Student: The target is bacterial holo-[acyl-carrier-protein] synthase: MILGIGIDLVELNRIKELINERFINRILSLEEQLIYKGITNDKVKLSFVGGRFAAKEAIFKAISKGDGSANYTDFSILNDENGKPYVSSKYIENKTIHITITHTDAYAMSYCVIEQN

The starting antibody Fv, numbered sequentially along each chain, is: VH: QVQLVQSGAEVKKPGASVKVSCKASGYTRGVALMHWVRQAPGQGLEWMGRIIYGYNLIKYAPRLQDRVTMTRDTSTSTVYMELSSLRSEDTAVYYCARENVSNFNDDLDSYYWGQGTTVTVSS VL: DVVMTQSPLSLPVTLGQPASISCKSSQSLLSDNGFTLLNWFQQRPGQSPRRLIYKVSNRSSGVPDRFSGSGSGTDFTLKISRVEAEDVGVYYCMQDLEIPFTFGQGTRLEIK

Here is the predicted structure of the unmutated complex.
């Protein structure tokens, strides 16, 4: 049973203006920061951050009415061995969060579906 | 759990190259880092580099970066370390190691080592 | 490069007695995220290394509770509360804050 859906579109130029150590620490989980620090290409860094930001916004929209205590860093958007994105978090018990991310040079977008196990 | 199986011992002449493989069995969620570490006879451990496996993000020890190449083959769950322009000082046991990091599941935090691959460089 | 200095380099110990190994780094190992990135590895004779401790004091899975780590900043200690015969080997500290990651010289633990 589908419990919610969410979508978010972000302009990467606006993300670029926001990126600093404090923003990264607020948006990216420790796992995601490990990956981020390994990326050397600035364009790839930007799409990585913008994509994860869009994904987490989509997740929050799909939840619609959380308890208000979840942070961006409570979710990790990682890739499995086939390169498919997945969501890691301890807050979503008995549920599956499906996520997909796409981007251009100018935009990142993510779509989220939450389904009951 | 995860097992790492490395390719067999190699004997090489100075100036040659060697390519060591490390095959992982088993898969865990989280972020997997594959390290290469060597140990010359009677000596300590020297870190050579690592790959963040799922993202193909590679960092080398600066001292070795001109001679070492690390690659992966996701279809076989294998990483490779190639060392070129071999010298007698490169005689060592070469280890691969897999570090798993997870924010939300401490049971996934782990560090496993391969059995080691002896590379002997002699004239 | 971050230099890791261990002492002693040779540590003979009587079975059942405590052992203590010191490791000093040439700079602080505190990361921007508030974690101190200091690890301890054990290498038994003829075997691959095994991680004992990460982030100063966290025991890896399957490591006996007689092993403990402590320290902060640049000064760190590995303790074994009661040395057993299986503890013979070489112990290395290692920092994974800055590339290249670096190990101490090693401490050889022997039963006297």
């Amino acid at each position: 049973m589908i419990l919610g859906i969410g979508i978010d579109l972000v302009e990467l130029n606006r993300i670029k203006e926001l990126i600093n150590e404090r923003f990264i620490n607020r948006i990216l989980s420790l796992e995601e920061q490990l990956i981020y620090k390994g990326i050397t290409n600035d364009k790839v860094k930007l799409s990585f951050v913008g994509g994860r930001f869009a994904a987490k916004e989509a997740i929050f929209k799909a939840i619609s009415k959380g308890d208000g205590s979840a942070n961006y860093t409570d979710f990790s958007i990682l890739n499995d061995e086939n390169g498919k994105p997945y969501v890691s978090s301890k807050y979503i018990e008995n549920k599956t969060i499906h996520i997909t991310i796409t981007h251009t040079d100018a935009y990142a977008m993510s779509y989220c579906v939450i389904e009951q196990n | 759990q995860v097992q790492l199986v490395q390719s067999g011992a190699e004997v090489k002449k100075p100036g040659a190259s060697v390519k060591v493989s490390c095959k992982a069995s088993g898969y865990t969620r989280g972020v997997a880092l594959m390290h290469w570490v060597r140990q010359a006879p009677g000596q300590g451990l020297e870190w050579m580099g690592r790959i963040i496996y799922g993202y193909n993000l590679i960092k080398y020890a600066p001292r070795l970066q001109d001679r070492v190449t690390m690659t992966r083959d996701t279809s076989t769950s294998t990483v490779y370390m190639e060392l070129s322009s071999l010298r007698s000082e490169d005689t060592a046991v070469y280890y691969c190691a897999r570090e798993n990091v997870s924010n939300f599941n401490d049971d996934l935090d782990s560090y496993y080592w391969g059995q080691g691959t002896t590379v002997t460089v002699s004239s | 490069d971050v230099v890791m200095t261990q002492s002693p380099l040779s540590l003979p110990v009587t079975l059942g007695q405590p052992a203590s190994i010191s490791c000093k780094s040439s700079q602080s190992l505190l990361s921007d995220n508030g974690f101190t990135l200091l690890n301890w590895f054990q290498q038994r004779p003829g075997q691959s290394p095994r991680r004992l401790i990460y982030k100063v004091s966290n025991r890896s899975s399957g490591v006996p509770d007689r092993f403990s780590g402590s320290g902060s900043g640049t000064d760190f200690t590995l303790k074994i509360s009661r040395v057993e015969a299986e503890d013979v080997g070489v112990y290395y500290c290692m920092q994974d804050l800055e590339i290249p990651f670096t190990f101490g010289q090693g401490t050889r633990l022997e039963i006297k």

All structures here are model-generated, and the binding effects are predicted from them rather than measured.

How does VH Gly54→Asn affect recognition of the target?

Tutor: Predicted recognition improves. Gly54, in CDR-H2, has no stable contact, whereas asparagine hydrogen-bonds to the backbone of target Asn79 and rests against Asp80. That polar foothold apparently outweighs VH Tyr27 losing contact with target Glu81. This design becomes the parent.

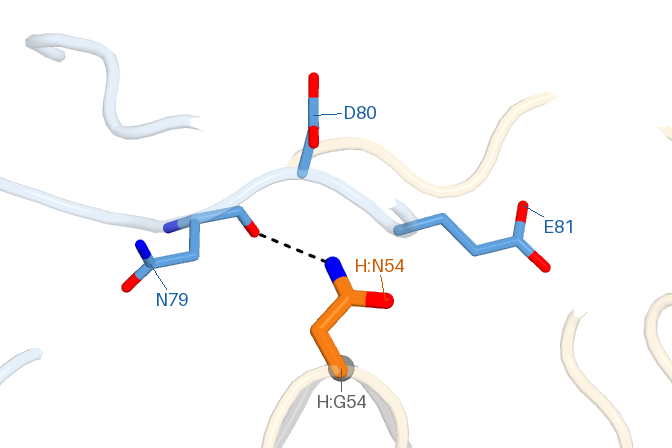
VH Gly54→Asn by target Asn79, Asp80 and Glu81, with the old side chain gray, the new orange and target residues blue. These views use one predicted model apiece and draw its polar contacts as dashes; the text goes by what most predictions agree on, which may be fewer bonds.

Student: What happens if we go with VH Thr28→Lys/Phe104→Leu?

Tutor: Predicted binding gets weaker, so the parent stays. In CDR-H3, Phe104 lies against target Asp74, Phe75, Ser88 and Ser89; leucine reaches only Ser89, suggesting a broad ring fits better. VH Asn103 also loses a hydrogen bond to target Glu31's backbone. In CDR-H1, Thr28 only grazes target Glu81, and lysine finds no lasting partner.

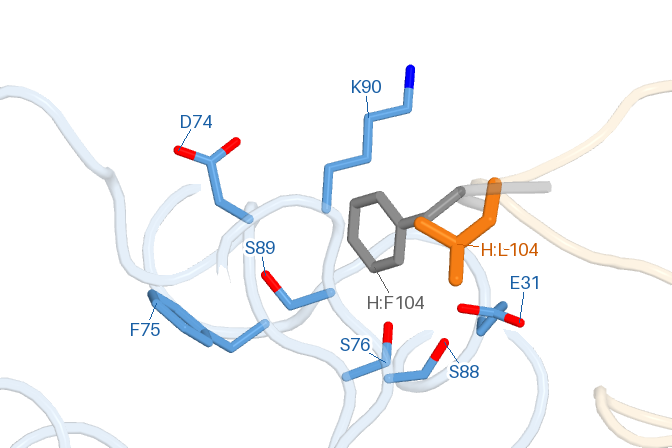
VH Phe104→Leu by target Asp74, Phe75, Ser88 and Ser89.

Student: Assume VH Ile52→Tyr/Asn54→Asp is introduced. Is binding predicted to drop?

Tutor: Yes, sharply, and the variant cannot be placed reliably. In the parent's CDR-H2, Ile52 brushes target Leu34 and Ile35, while Asn54 bonds to target Asn79. Tyrosine may crowd its site, or target Asp80 and Glu81 may repel aspartate, but both explanations are conjecture.

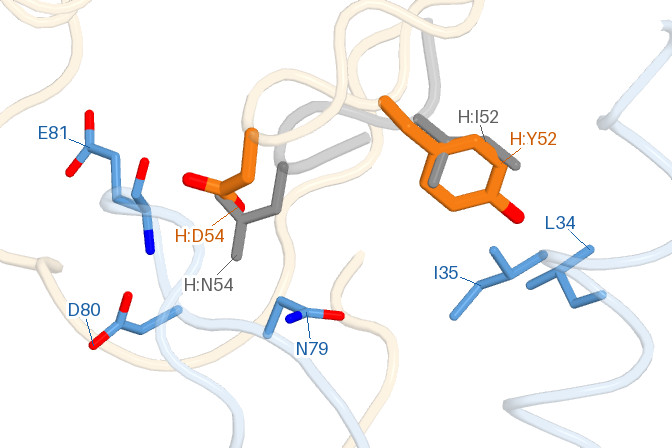
VH Ile52→Tyr/Asn54→Asp laid onto the parent's pose, by target Leu34, Ile35, Asn79 and Asp80.

Student: Should VH Tyr55→Leu/Phe104→Thr be avoided?

Tutor: Yes, predicted binding drops steeply, with no trustworthy arrangement of the complex. Tyr55, in CDR-H2, sits against target Ile35 and hydrogen-bonds to both the side chain and backbone of Asn79. Leucine lacks its hydroxyl, and threonine is much smaller than Phe104, so two anchors may be weakened at once.

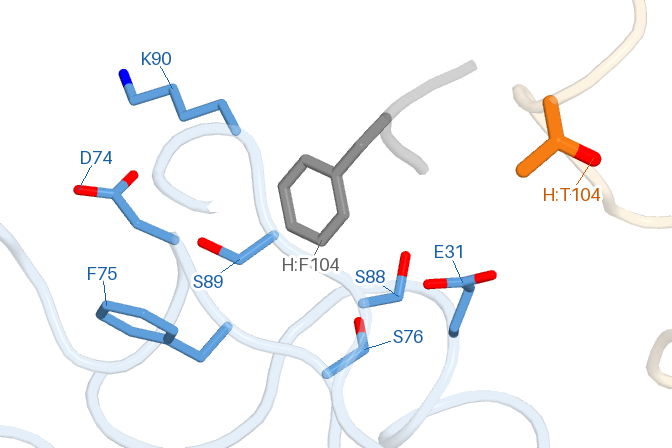
VH Phe104→Thr laid onto the parent's pose, by target Asp74, Phe75, Ser88 and Ser89.

Student: Say what VH Asn103→Ile/Phe104→Asn does to the interaction.

Tutor: It is predicted to loosen it. Asn103 hydrogen-bonds to the backbone of target Leu30 and Glu31; nonpolar isoleucine touches both without those bonds. Asn104 bonds to target Ser88 and still meets Ser89, but gives up the ring's contacts with Asp74 and Phe75. Either loss could matter.

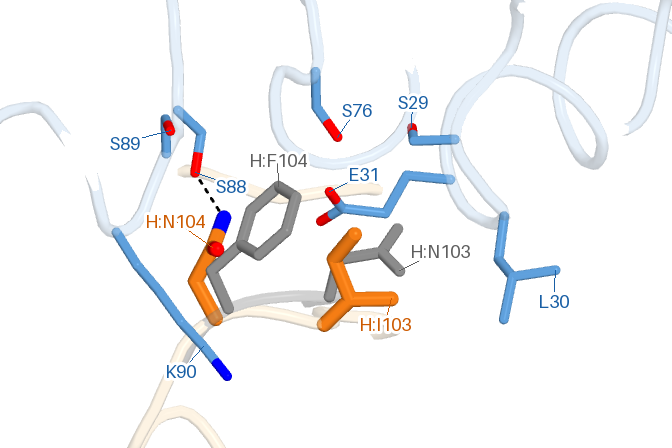
VH Asn103→Ile/Phe104→Asn by target Leu30, Glu31, Ser88 and Ser89.

Student: Could you help me understand how VH Arg29→His/Tyr55→Phe affects recognition?

Tutor: Predicted recognition suffers badly, and no dependable pose emerges. Phenylalanine keeps Tyr55's ring but lacks the hydroxyl for bonding to target Asn79. That is a plausible cause, though replacing Arg29, which leans on target Tyr86 from CDR-H1, could contribute.

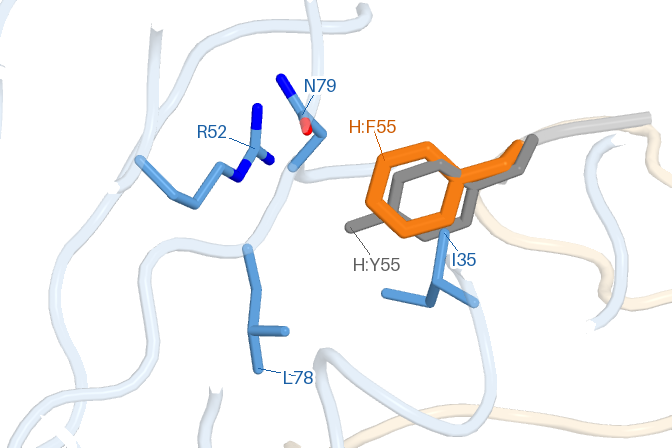
VH Tyr55→Phe by target Ile35, Arg52, Leu78 and Asn79.

Student: What happens to binding with VH Asn103→Glu/Phe104→His?

Tutor: It is predicted to improve, and both mutations enter the parent. Glu103 keeps the bonds to the backbone of target Leu30 and Glu31 and adds one to Ser29. Exposed backbone amides at the start of a helix suit a carboxylate, which may offset Glu31's like charge. His104 loses target Phe75 but retains Asp74, Ser88 and Ser89, and its polar ring hydrogen-bonds to Ser76. Neither mutation can take sole credit.

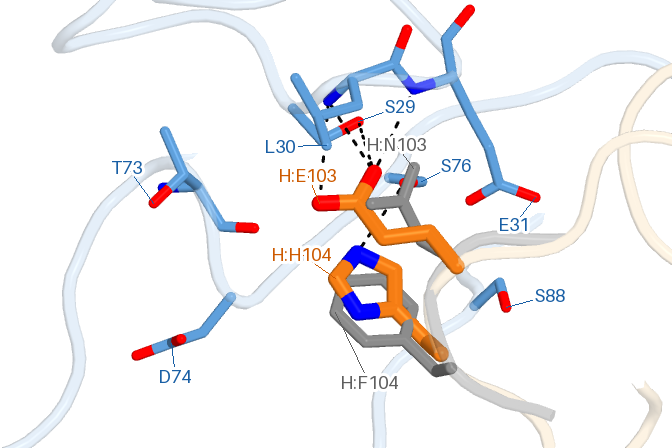
VH Asn103→Glu/Phe104→His by target Ser29, Leu30, Glu31 and Ser76.

Student: Suppose we introduce VH Asn54→His/Glu103→Tyr. Is binding expected to fall?

Tutor: Yes, by a lot. His54 preserves asparagine's contacts with target Asn79, Asp80 and Glu81. Tyr103 still touches target Leu30 and Glu31, bonding to the latter through its own backbone, but glutamate's bonds to Ser29 and the helix backbone vanish. That seems the likelier cause.

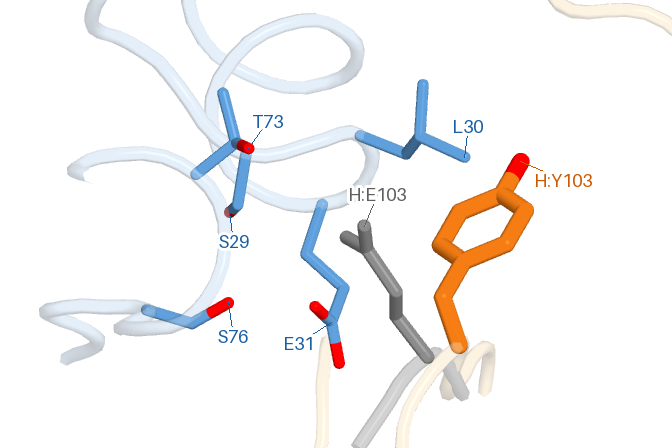
VH Glu103→Tyr by target Ser29, Leu30 and Glu31.

Student: Should we avoid VH Gly30→Glu/Glu103→Asn?

Tutor: Yes, modelled binding is far weaker. Asn103 here holds only target Glu31, losing Ser29 and Leu30. In CDR-H1, Gly30 skims target Glu31, Leu78 and Tyr86, while glutamate skims just Tyr86. VH Val31 also loses target Leu34, and gains such as a bond from VH Arg29's backbone to target Tyr86 apparently cannot compensate.

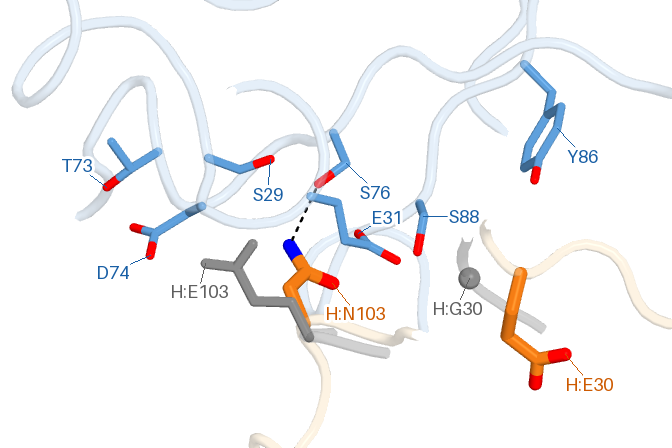
VH Gly30→Glu/Glu103→Asn by target Ser29, Glu31 and Tyr86.

Student: Tell me what VH Tyr55→Leu/VL Phe35→Arg does to the interaction.

Tutor: It greatly loosens the predicted interaction. Leu55 still meets target Ile35 and Asn79, but without tyrosine's hydrogen bonds, again pointing to the hydroxyl. In CDR-L1, Arg35 touches target Leu30 as phenylalanine does, though a charged group probably suits that greasy neighbour less well.

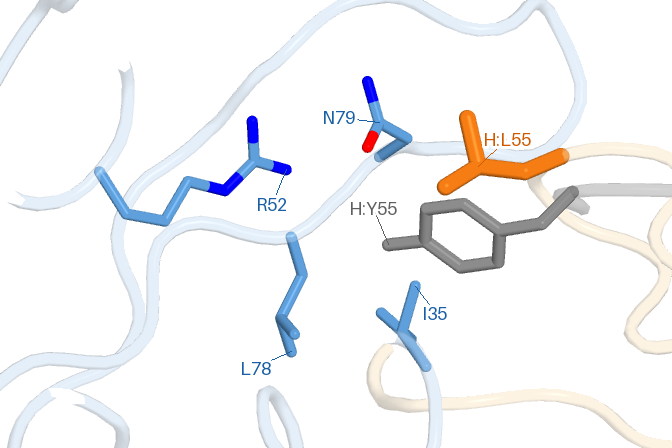
VH Tyr55→Leu by target Ile35 and Asn79.

Student: I wonder how VH Leu33→Phe/VL Asp32→Asn affects recognition.

Tutor: Recognition is predicted to suffer. In CDR-L1, Asn32 replaces aspartate's like-charge encounter with target Glu21 with a hydrogen bond, which looks helpful. In CDR-H1, Phe33 keeps leucine's contact with target Leu34, but nearby VH Val31 loses target Glu31, Leu34 and Ile35. Perhaps the bulkier ring displaces that loop.

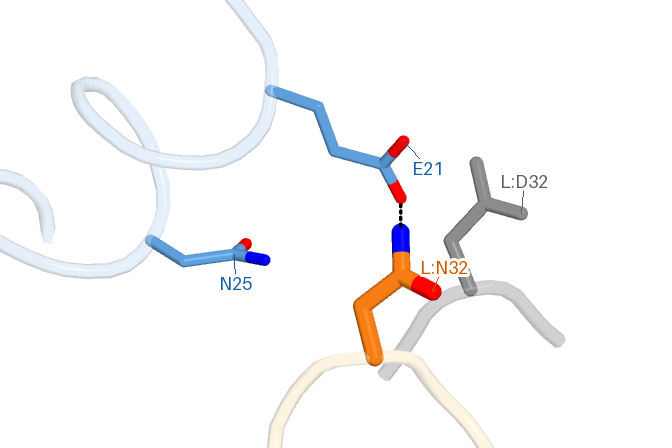
VL Asp32→Asn by target Glu21 and Asn25.

Student: What if we go with VL Asp32→Glu/Asn33→Ser?

Tutor: Predicted binding is roughly unchanged, so the parent stays. Glu32 remains beside the like-charged target Glu21, and its backbone gains a bond to Asn25. Ser33 trades asparagine's packing against target Leu30 for glancing contacts with Asn25, Leu30 and Gln33. Gain and loss may cancel.

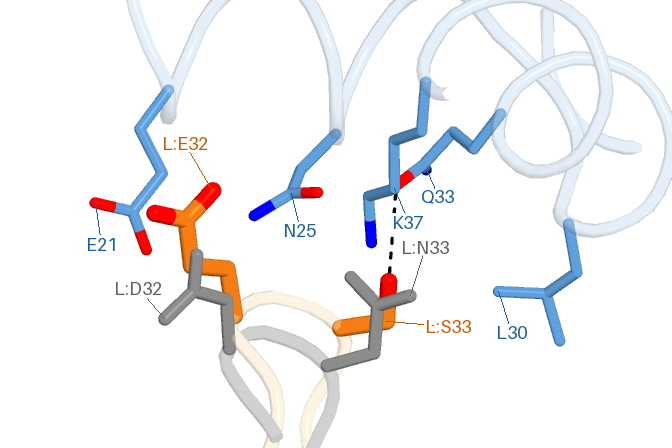
VL Asp32→Glu/Asn33→Ser by target Glu21, Asn25, Leu30 and Gln33.

Student: Assume VH Glu103→Ile/VL Asn33→Gln. Is binding predicted to drop?

Tutor: Yes, heavily. Ile103 loses all of glutamate's hydrogen bonds and touches only target Glu31. Neighbouring VH His104 loses target Asp74, Ser88 and its bond to Ser76, suggesting that Glu103 helps position it. VL Gln33 keeps target Leu30 and adds a bond to target Gln33, evidently too little in return.

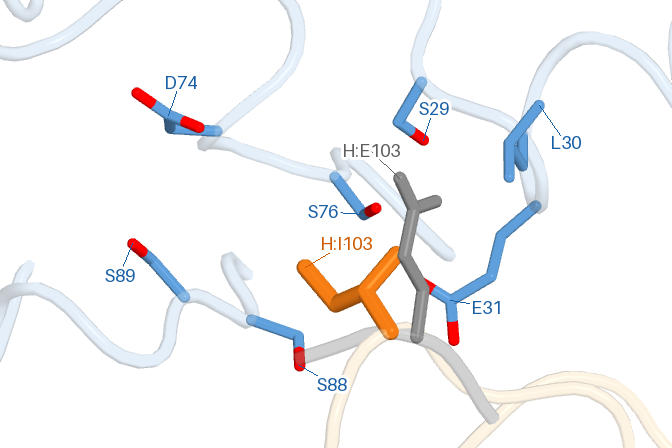
VH Glu103→Ile by target Ser29, Leu30, Glu31 and Ser76.

Student: Should VH Gly30→Ala/VL Asn33→His be avoided?

Tutor: No, it boosts predicted binding, and both mutations are kept. The contacts don't explain why. Ala30 retains only glycine's faint touch on target Tyr86, His33 meets target Leu30 as asparagine does, and VH Val31 loses target Leu34 and Ile35.

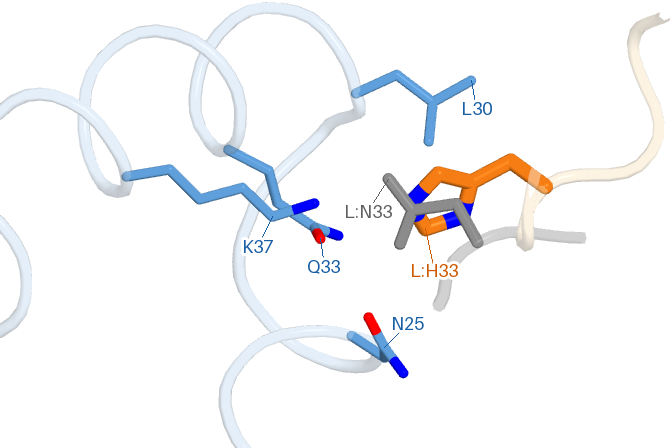
VL Asn33→His by target Asn25, Leu30, Gln33 and Lys37.

Student: Which design is best overall?

Tutor: The one carrying VH Gly30→Ala/Gly54→Asn/Asn103→Glu/Phe104→His and VL Asn33→His. Its interface is modelled with confidence, and it is predicted to bind far better than the start: VH: QVQLVQSGAEVKKPGASVKVSCKASGYTRAVALMHWVRQAPGQGLEWMGRIIYNYNLIKYAPRLQDRVTMTRDTSTSTVYMELSSLRSEDTAVYYCARENVSEHNDDLDSYYWGQGTTVTVSS VL: DVVMTQSPLSLPVTLGQPASISCKSSQSLLSDHGFTLLNWFQQRPGQSPRRLIYKVSNRSSGVPDRFSGSGSGTDFTLKISRVEAEDVGVYYCMQDLEIPFTFGQGTRLEIK

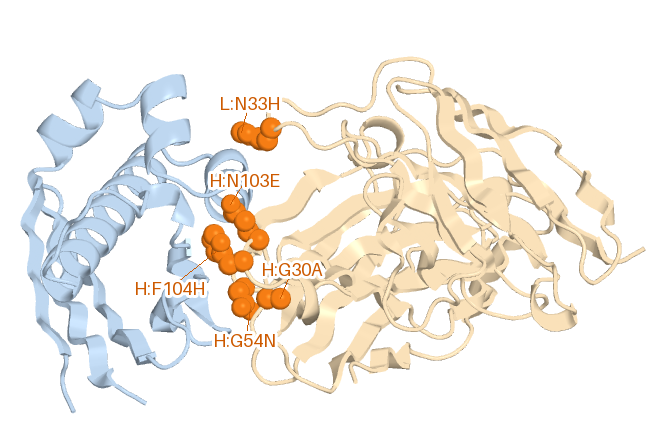
The whole final complex, with the target pale blue, the binder pale orange and side chains that differ from the start as orange spheres.

Student: What does this target want from a binder?

Tutor: The predictions favor hydrogen bonds to its backbone: glutamate at VH 103 for the helix start at target Leu30 and Glu31, and asparagine at VH 54 with tyrosine at VH 55 for target Asn79. At VH 104 they favor a ring spanning target Asp74, Ser88 and Ser89, with histidine also bonding to Ser76. Around these, VH Leu33, Ile52 and Leu57 cover the hydrophobic target patch of Leu34, Ile35 and Ile39, while VL His33 and Phe35 cover target Leu30.

They disfavor designs with isoleucine or tyrosine at VH 103, no ring at VH 104 or no hydroxyl at VH 55. Extra bulk at VH 33 or 52, acids at VH 30 or 54, and arginine at VL 35 are also suspect. Only VH Gly54→Asn is tested alone, so the other preferences are inferences from paired mutations.